Scientist: Which surface of the target, a bacterial DUF2750 domain-containing protein, does this nanobody cover?

The target sequence is: MSVAGAQAEAFYSELLDGGAVFTVRDDRGYPAPQNGSGQRAQPFWSKRSRAEHIVDSVPAYGGFDVVEIDGERWRERWLPGLEKDGIHVGLNWSGDDATGYDLPPADVLRNLDARAGSLD

The starting nanobody is: EVKLVESGGGLVQPGGSLRLSCAASGFIFNYYIMGWYRQTPGKQRDLVADILITGKTKYGDSVKGRFTISRDNTKNTVYLQMNSLKPEDTAVYYCAAQDYRSSEPDYWGQGTQVTVSS

This is the structural model for those sequences.
Amino acid sequence: MSVAGAQAEAFYSELLDGGAVFTVRDDRGYPAPQNGSGQRAQPFWSKRSRAEHIVDSVPAYGGFDVVEIDGERWRERWLPGLEKDGIHVGLNWSGDDATGYDLPPADVLRNLDARAGSLD
Amino acid sequence: EVKLVESGGGLVQPGGSLRLSCAASGFIFNYYIMGWYRQTPGKQRDLVADILITGKTKYGDSVKGRFTISRDNTKNTVYLQMNSLKPEDTAVYYCAAQDYRSSEPDYWGQGTQVTVSS
Repeated sequence: MSVAGAQAEAFYSELLDGGAVFTVRDDRGYPAPQNGSGQRAQPFWSKRSRAEHIVDSVPAYGGFDVVEIDGERWRERWLPGLEKDGIHVGLNWSGDDATGYDLPPADVLRNLDARAGSLD
Repeated sequence: EVKLVESGGGLVQPGGSLRLSCAASGFIFNYYIMGWYRQTPGKQRDLVADILITGKTKYGDSVKGRFTISRDNTKNTVYLQMNSLKPEDTAVYYCAAQDYRSSEPDYWGQGTQVTVSS
């Protein structure tokens, strides 16, 4: 499994365990950079420490504040809103350039539901 | 300019019904969570009901089973059907619009008075 694949998988388990996601914002709002294919994605992290590491170590992120979003609120409000906006969910982006997988919000929701159901 | 205009308030006897409407303009209606709040003098605005962009609804405990929120995205209008009204439902009712990323409503209407009294 690639580093990006491992970080995306950790996203789901950490979110289900910790009940929150983290993103970044500044006075202009929440960044949603384009990926390599031109698709816009907003980064999310499943632990505060992951987001803080990116803000501390990746120059493009150095001006942002880390924002915590309750997991249930994220599922009920953020994911549907991002879907309507055509913005993908970036999953635990890491490394010197803060890169990784991104998925449509509907796919993220499906993946969360599948993993929550398997924990029955 | 964002505008939220409530209507349908008034005086009603206990056990009666009212239907509130809120006409919205100046923003993309289907992208906003719409809600109804109420306020009595000297108190903060309390959530009565909201309806998410998915259509999922949430209600305050004191109104569950009696009130129904709905939205018509083609008319940019949100409704509150209030049944089995009680004197404690007396308040100014406010329409509110909230971006999915906001922790609180971004826009408020002017309010409409509902009075439940014999």

Colleague: It covers a mostly helical patch: charged Arg73, Glu76, Arg77, Lys84 and Asp85, together with Trp78, Pro80, Gly81, Leu82 and the loop residue Tyr30. Numbering is sequential along each chain, with no antibody scheme. All structures and outcomes here are computed predictions, not measurements.

Scientist: In the binder's CDR3, Arg101 rests against target Tyr30 and Trp78. What does changing arginine 101 to isoleucine do?

Colleague: Predicted affinity decreases, so the parent sequence stays. No reliable binding geometry emerges; perhaps a short, branched side chain cannot reach both rings.

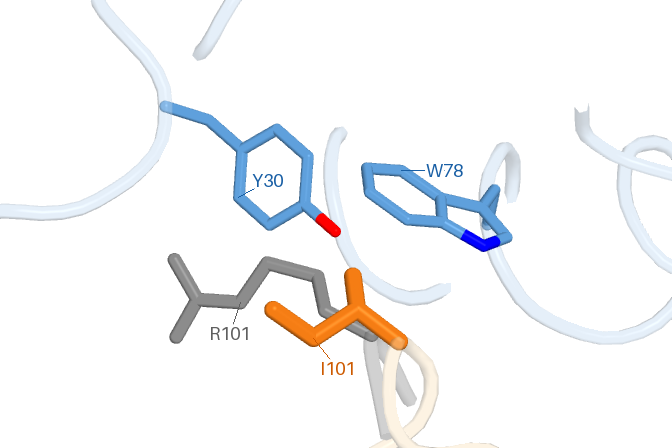
Arginine 101 to isoleucine is overlaid on the parent's pose near target Tyr30 and Trp78, with the old side chain gray, the new orange and target residues blue. Only one of the repeated predictions is pictured each time, with dashes for its possible hydrogen bonds; the discussion ignores those that don't recur across predictions.

Scientist: Binder Tyr100 contacts target Arg77, Trp78, Gly81 and Leu82 and hydrogen-bonds to Asp85. What about tyrosine 100 to phenylalanine?

Colleague: That is expected to hurt, and the binder's placement becomes uncertain. Phenylalanine lacks only the hydroxyl, which suggests that the bond to Asp85 matters.

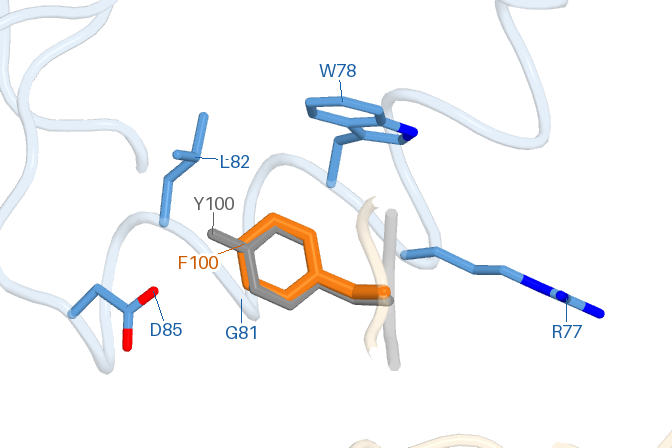
Tyrosine 100 to phenylalanine is shown with target Arg77, Trp78, Gly81, Leu82 and Asp85.

Scientist: And arginine 101 to tyrosine, at the contact with target Tyr30 and Trp78?

Colleague: This variant is predicted to bind more weakly. Its pose is unresolved, but a rigid ring may fit those aromatics less well than flexible, positively charged arginine.

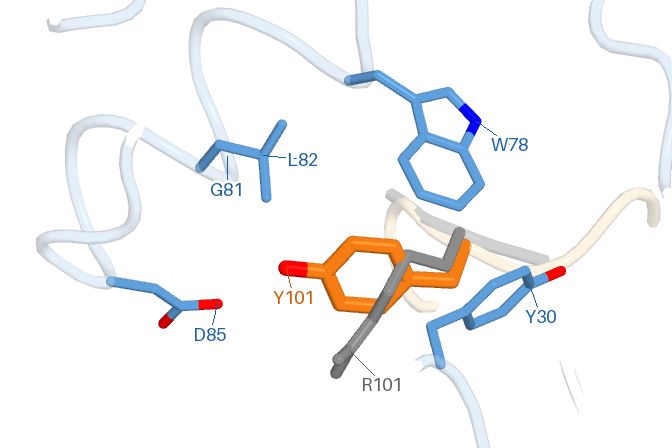
Arginine 101 to tyrosine is overlaid on the parent's pose near target Tyr30, Trp78 and Asp85.

Scientist: In CDR1, Tyr31 lies against target Lys84. How does tyrosine 31 to serine fare?

Colleague: Predicted affinity increases, and this becomes the parent sequence. Serine only grazes Lys84, so the contacts don't explain the gain. Possibly the bulky ring is awkward to accommodate there.

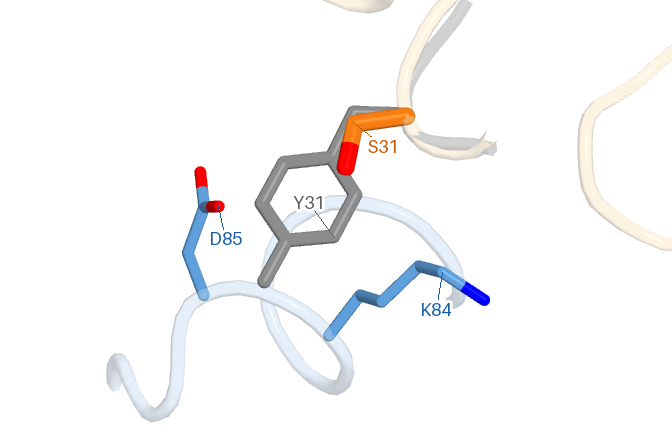
Tyrosine 31 to serine appears beside target Lys84 and Asp85.

Scientist: In this parent, CDR3's Ser102 just brushes target Arg73. What follows from serine 102 to lysine?

Colleague: Predicted affinity decreases sharply, and the binder has no dependable placement. A long, positive side chain may be unwelcome beside Arg73.

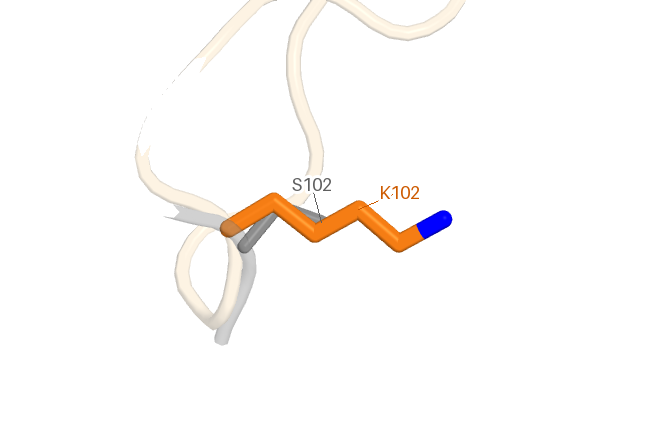
Serine 102 to lysine is shown, with no target residue close enough to draw.

Scientist: Binder Tyr100 now leans on target Asp85 as well as hydrogen-bonding to it, and keeps its other contacts. What about tyrosine 100 to glutamate?

Colleague: It is expected to hurt greatly. The geometry is uncertain, but glutamate probably sacrifices ring packing while bringing negative charge toward Asp85.

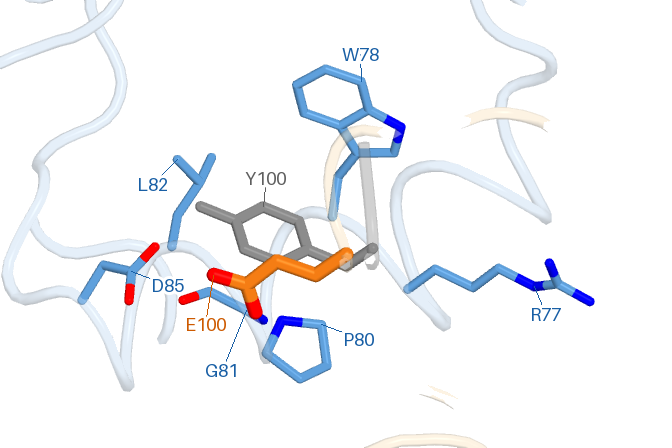
Tyrosine 100 to glutamate is overlaid on the parent's pose near target Arg77, Trp78, Leu82 and Asp85.

Scientist: Further along CDR3, Ser103 lightly touches target Arg73. What does serine 103 to glutamate do?

Colleague: The variant is predicted to bind more tightly, so Glu103 joins Ser31 in the parent sequence. Contact with Arg73 remains slight, though attraction between the opposite charges could account for the gain.

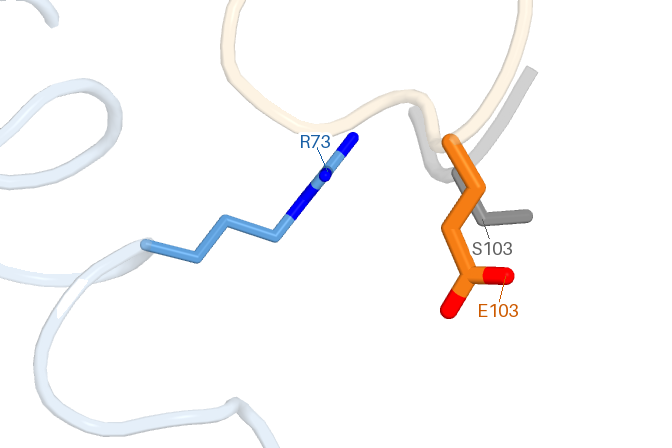
Serine 103 to glutamate appears beside target Arg73.

Scientist: Suppose we change arginine 101 to tryptophan, where the binder meets target Tyr30 and Trp78?

Colleague: Predicted affinity decreases. Tryptophan still lies against both rings, so contact alone seems insufficient. Arginine may supply a cation–π attraction that isoleucine, tyrosine and tryptophan cannot.

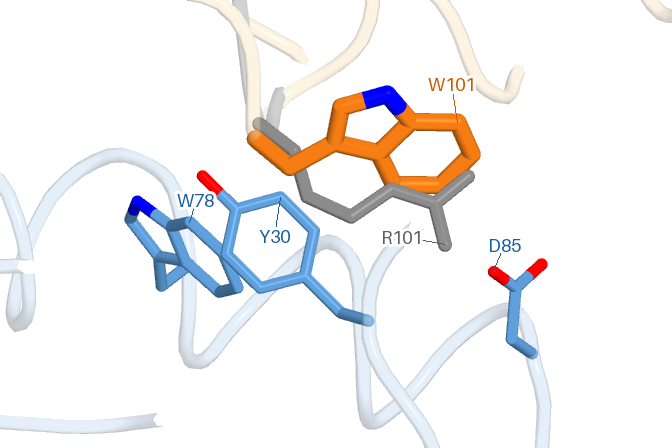
Arginine 101 to tryptophan is shown with target Tyr30, Trp78 and Asp85.

Scientist: How about tyrosine 100 to tryptophan, given the tyrosine's contacts along the target helix from Arg77 to Asp85?

Colleague: Much weaker binding is predicted. Tryptophan keeps contact with Trp78, Gly81 and Leu82, but loses the packing against Arg77 and Asp85 and the hydrogen bond. The larger ring apparently cannot reproduce tyrosine's fit.

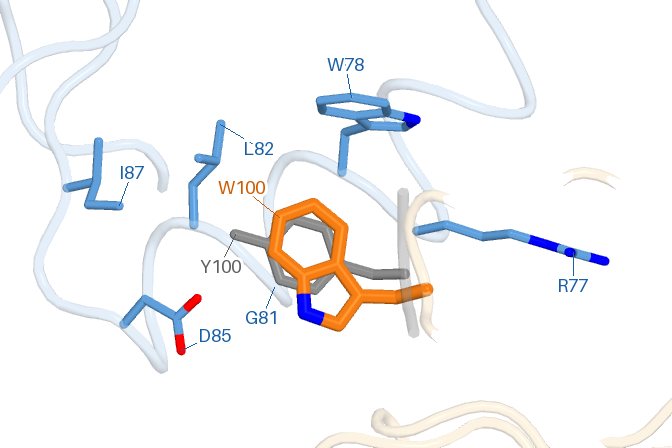
Tyrosine 100 to tryptophan appears among target Arg77, Trp78, Gly81, Leu82, Asp85 and Ile87.

Scientist: And tyrosine 100 to aspartate, replacing that same ring and its bond to target Asp85?

Colleague: Predicted affinity decreases steeply, with no trustworthy pose. Aspartate is probably too short to fill the space, and its charge may repel Asp85.

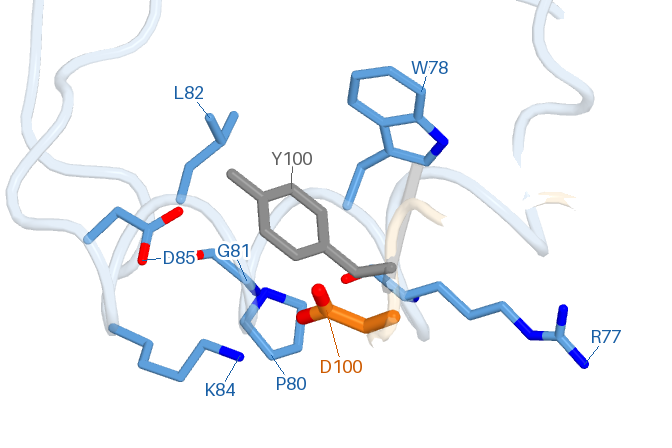
Tyrosine 100 to aspartate is shown near target Arg77, Trp78, Leu82 and Asp85.

Scientist: Binder Ser102 now makes a backbone hydrogen bond with target Arg73. What happens with serine 102 to arginine?

Colleague: That replacement is expected to hurt. The backbone bond survives, so it doesn't explain the loss. As with lysine, added bulk or positive charge near Arg73 may be responsible.

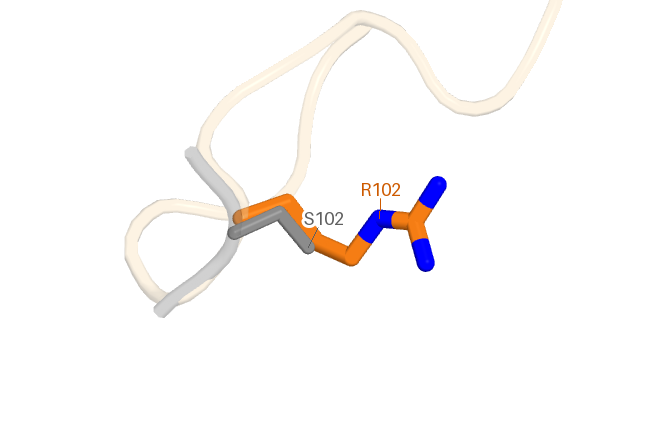
Serine 102 to arginine is shown, with no target residue within drawing distance.

Scientist: In CDR2, Asp50 forms a salt bridge with target Arg77. What about aspartate 50 to asparagine?

Colleague: It is expected to help, and Asn50 enters the parent sequence. The salt bridge disappears, leaving only a glancing contact with Arg77, so the contacts don't account for the result. One possibility is that a neutral amide costs less to shield from water.

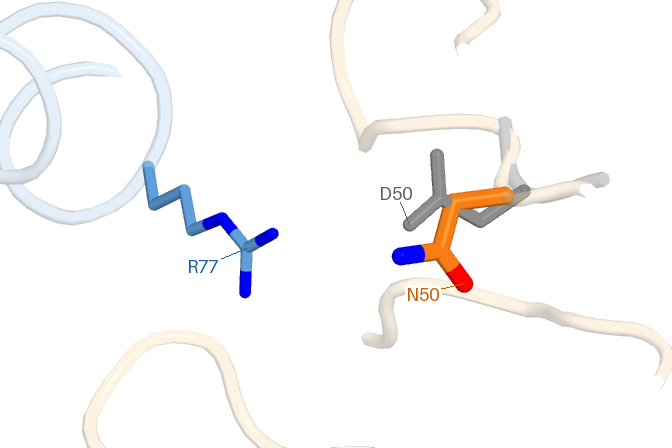
Aspartate 50 to asparagine appears beside target Arg77.

Scientist: The binder's Asn30, in CDR1, grazes target Lys84. How does asparagine 30 to serine compare?

Colleague: Predicted affinity is essentially unchanged, so the parent keeps Asn30. Serine also grazes Lys84, while binder Ile53 and Lys56 gain packing against target Pro80 and Glu76, respectively. This peripheral position seems to accept either small polar residue.

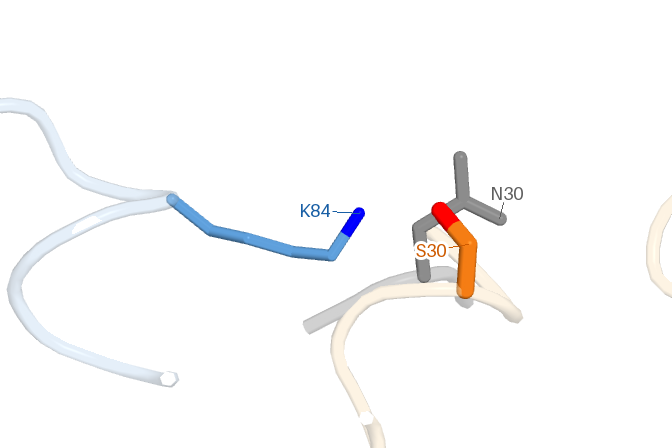
Asparagine 30 to serine is shown with target Lys84.

Scientist: What of tyrosine 100 to isoleucine, where the ring lies along the target helix and bonds to Asp85?

Colleague: The variant is predicted to bind far more weakly, and its placement is unreliable. Hydrophobic character alone probably cannot substitute for a flat ring tipped with a hydroxyl.

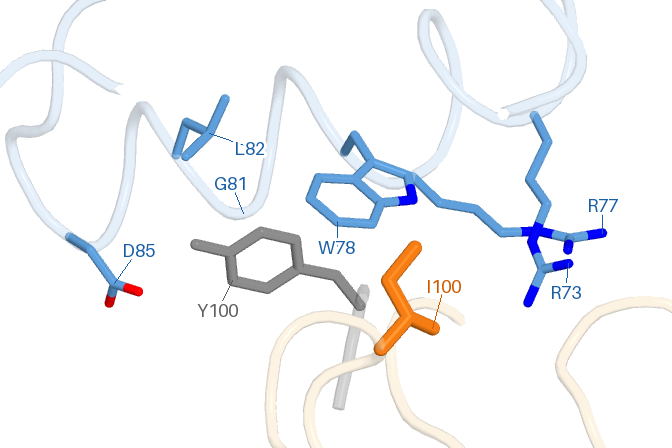
Tyrosine 100 to isoleucine appears near target Arg77, Trp78, Leu82 and Asp85.

Scientist: CDR3's Gln98 makes faint contact with target Arg73 and Arg77. What does glutamine 98 to tryptophan do?

Colleague: Predicted affinity decreases. Tryptophan brushes only Arg77, and binder Ser102 loses its backbone bond to Arg73. The added bulk may shift the loop.

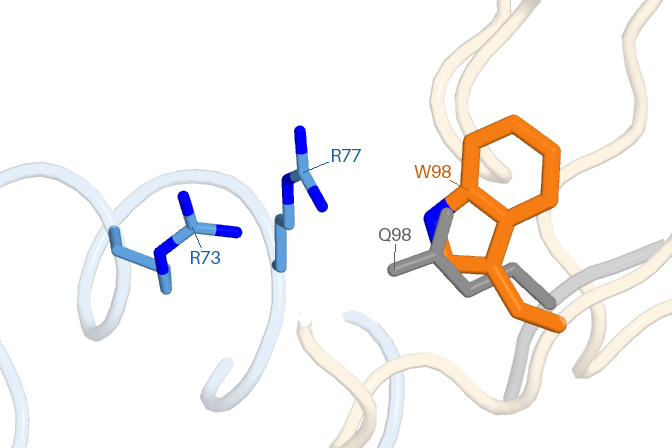
Glutamine 98 to tryptophan is shown with target Arg73 and Arg77.

Scientist: And serine 102 to glycine, at that backbone bond to target Arg73?

Colleague: Weaker binding is predicted. The bond is lost and glycine merely skims Arg73 and Arg77, although binder Ile53 gains packing against target Pro80. Glycine may loosen the loop, whereas serine could steady it without the bulk or charge of lysine and arginine.

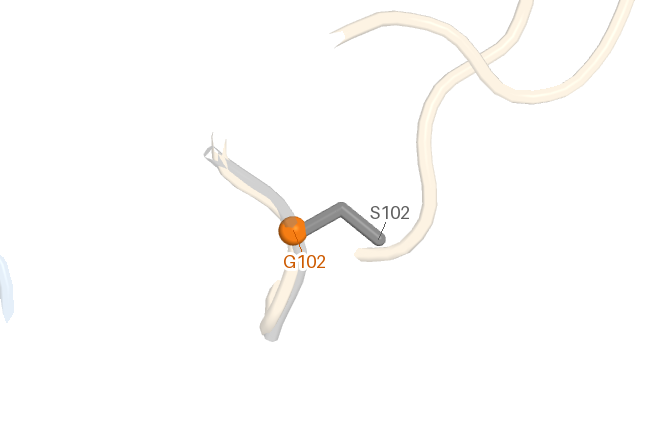
Serine 102 to glycine is shown, with no target residue near enough to include.

Scientist: Which sequence ranks best overall?

Colleague: The one combining tyrosine 31 to serine, aspartate 50 to asparagine and serine 103 to glutamate. It is predicted to bind far more tightly than the start, with moderate confidence in the modelled interface.

Its sequence is: EVKLVESGGGLVQPGGSLRLSCAASGFIFNSYIMGWYRQTPGKQRDLVANILITGKTKYGDSVKGRFTISRDNTKNTVYLQMNSLKPEDTAVYYCAAQDYRSEEPDYWGQGTQVTVSS

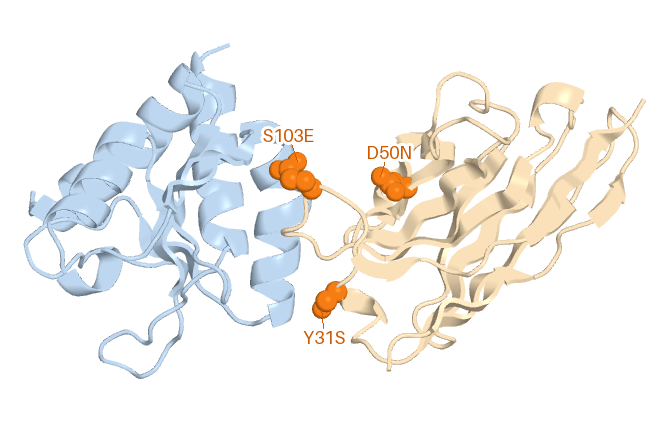
The final complex shows the target in pale blue and the binder in pale orange, with side chains that differ from the start as orange spheres.

Scientist: So what does this target want from a binder?

Colleague: The predictions favor a CDR3 built around Tyr100, whose ring covers target Arg77, Trp78, Gly81 and Leu82 and whose hydroxyl reaches Asp85. Next to it, they favor positively charged Arg101 against target Tyr30 and Trp78, small Ser102 with its backbone bond to target Arg73, and acidic Glu103, which forms a salt bridge with Arg73 in the final complex.

Supporting contacts, not varied here, come from binder Ile33, Ile53 and Thr54 against target Arg77, Lys84 and Pro80, respectively, and from binder Lys56 and Lys58 pairing with target Glu76. Small serine is preferred over tyrosine at binder position 31, and neutral asparagine over aspartate at 50, even at the cost of a salt bridge.

The predictions argue against replacing Tyr100, especially with an acid, isoleucine or tryptophan. They also disfavor hydrophobic or aromatic replacements at 101, long positive side chains or glycine at 102, and bulky tryptophan at 98.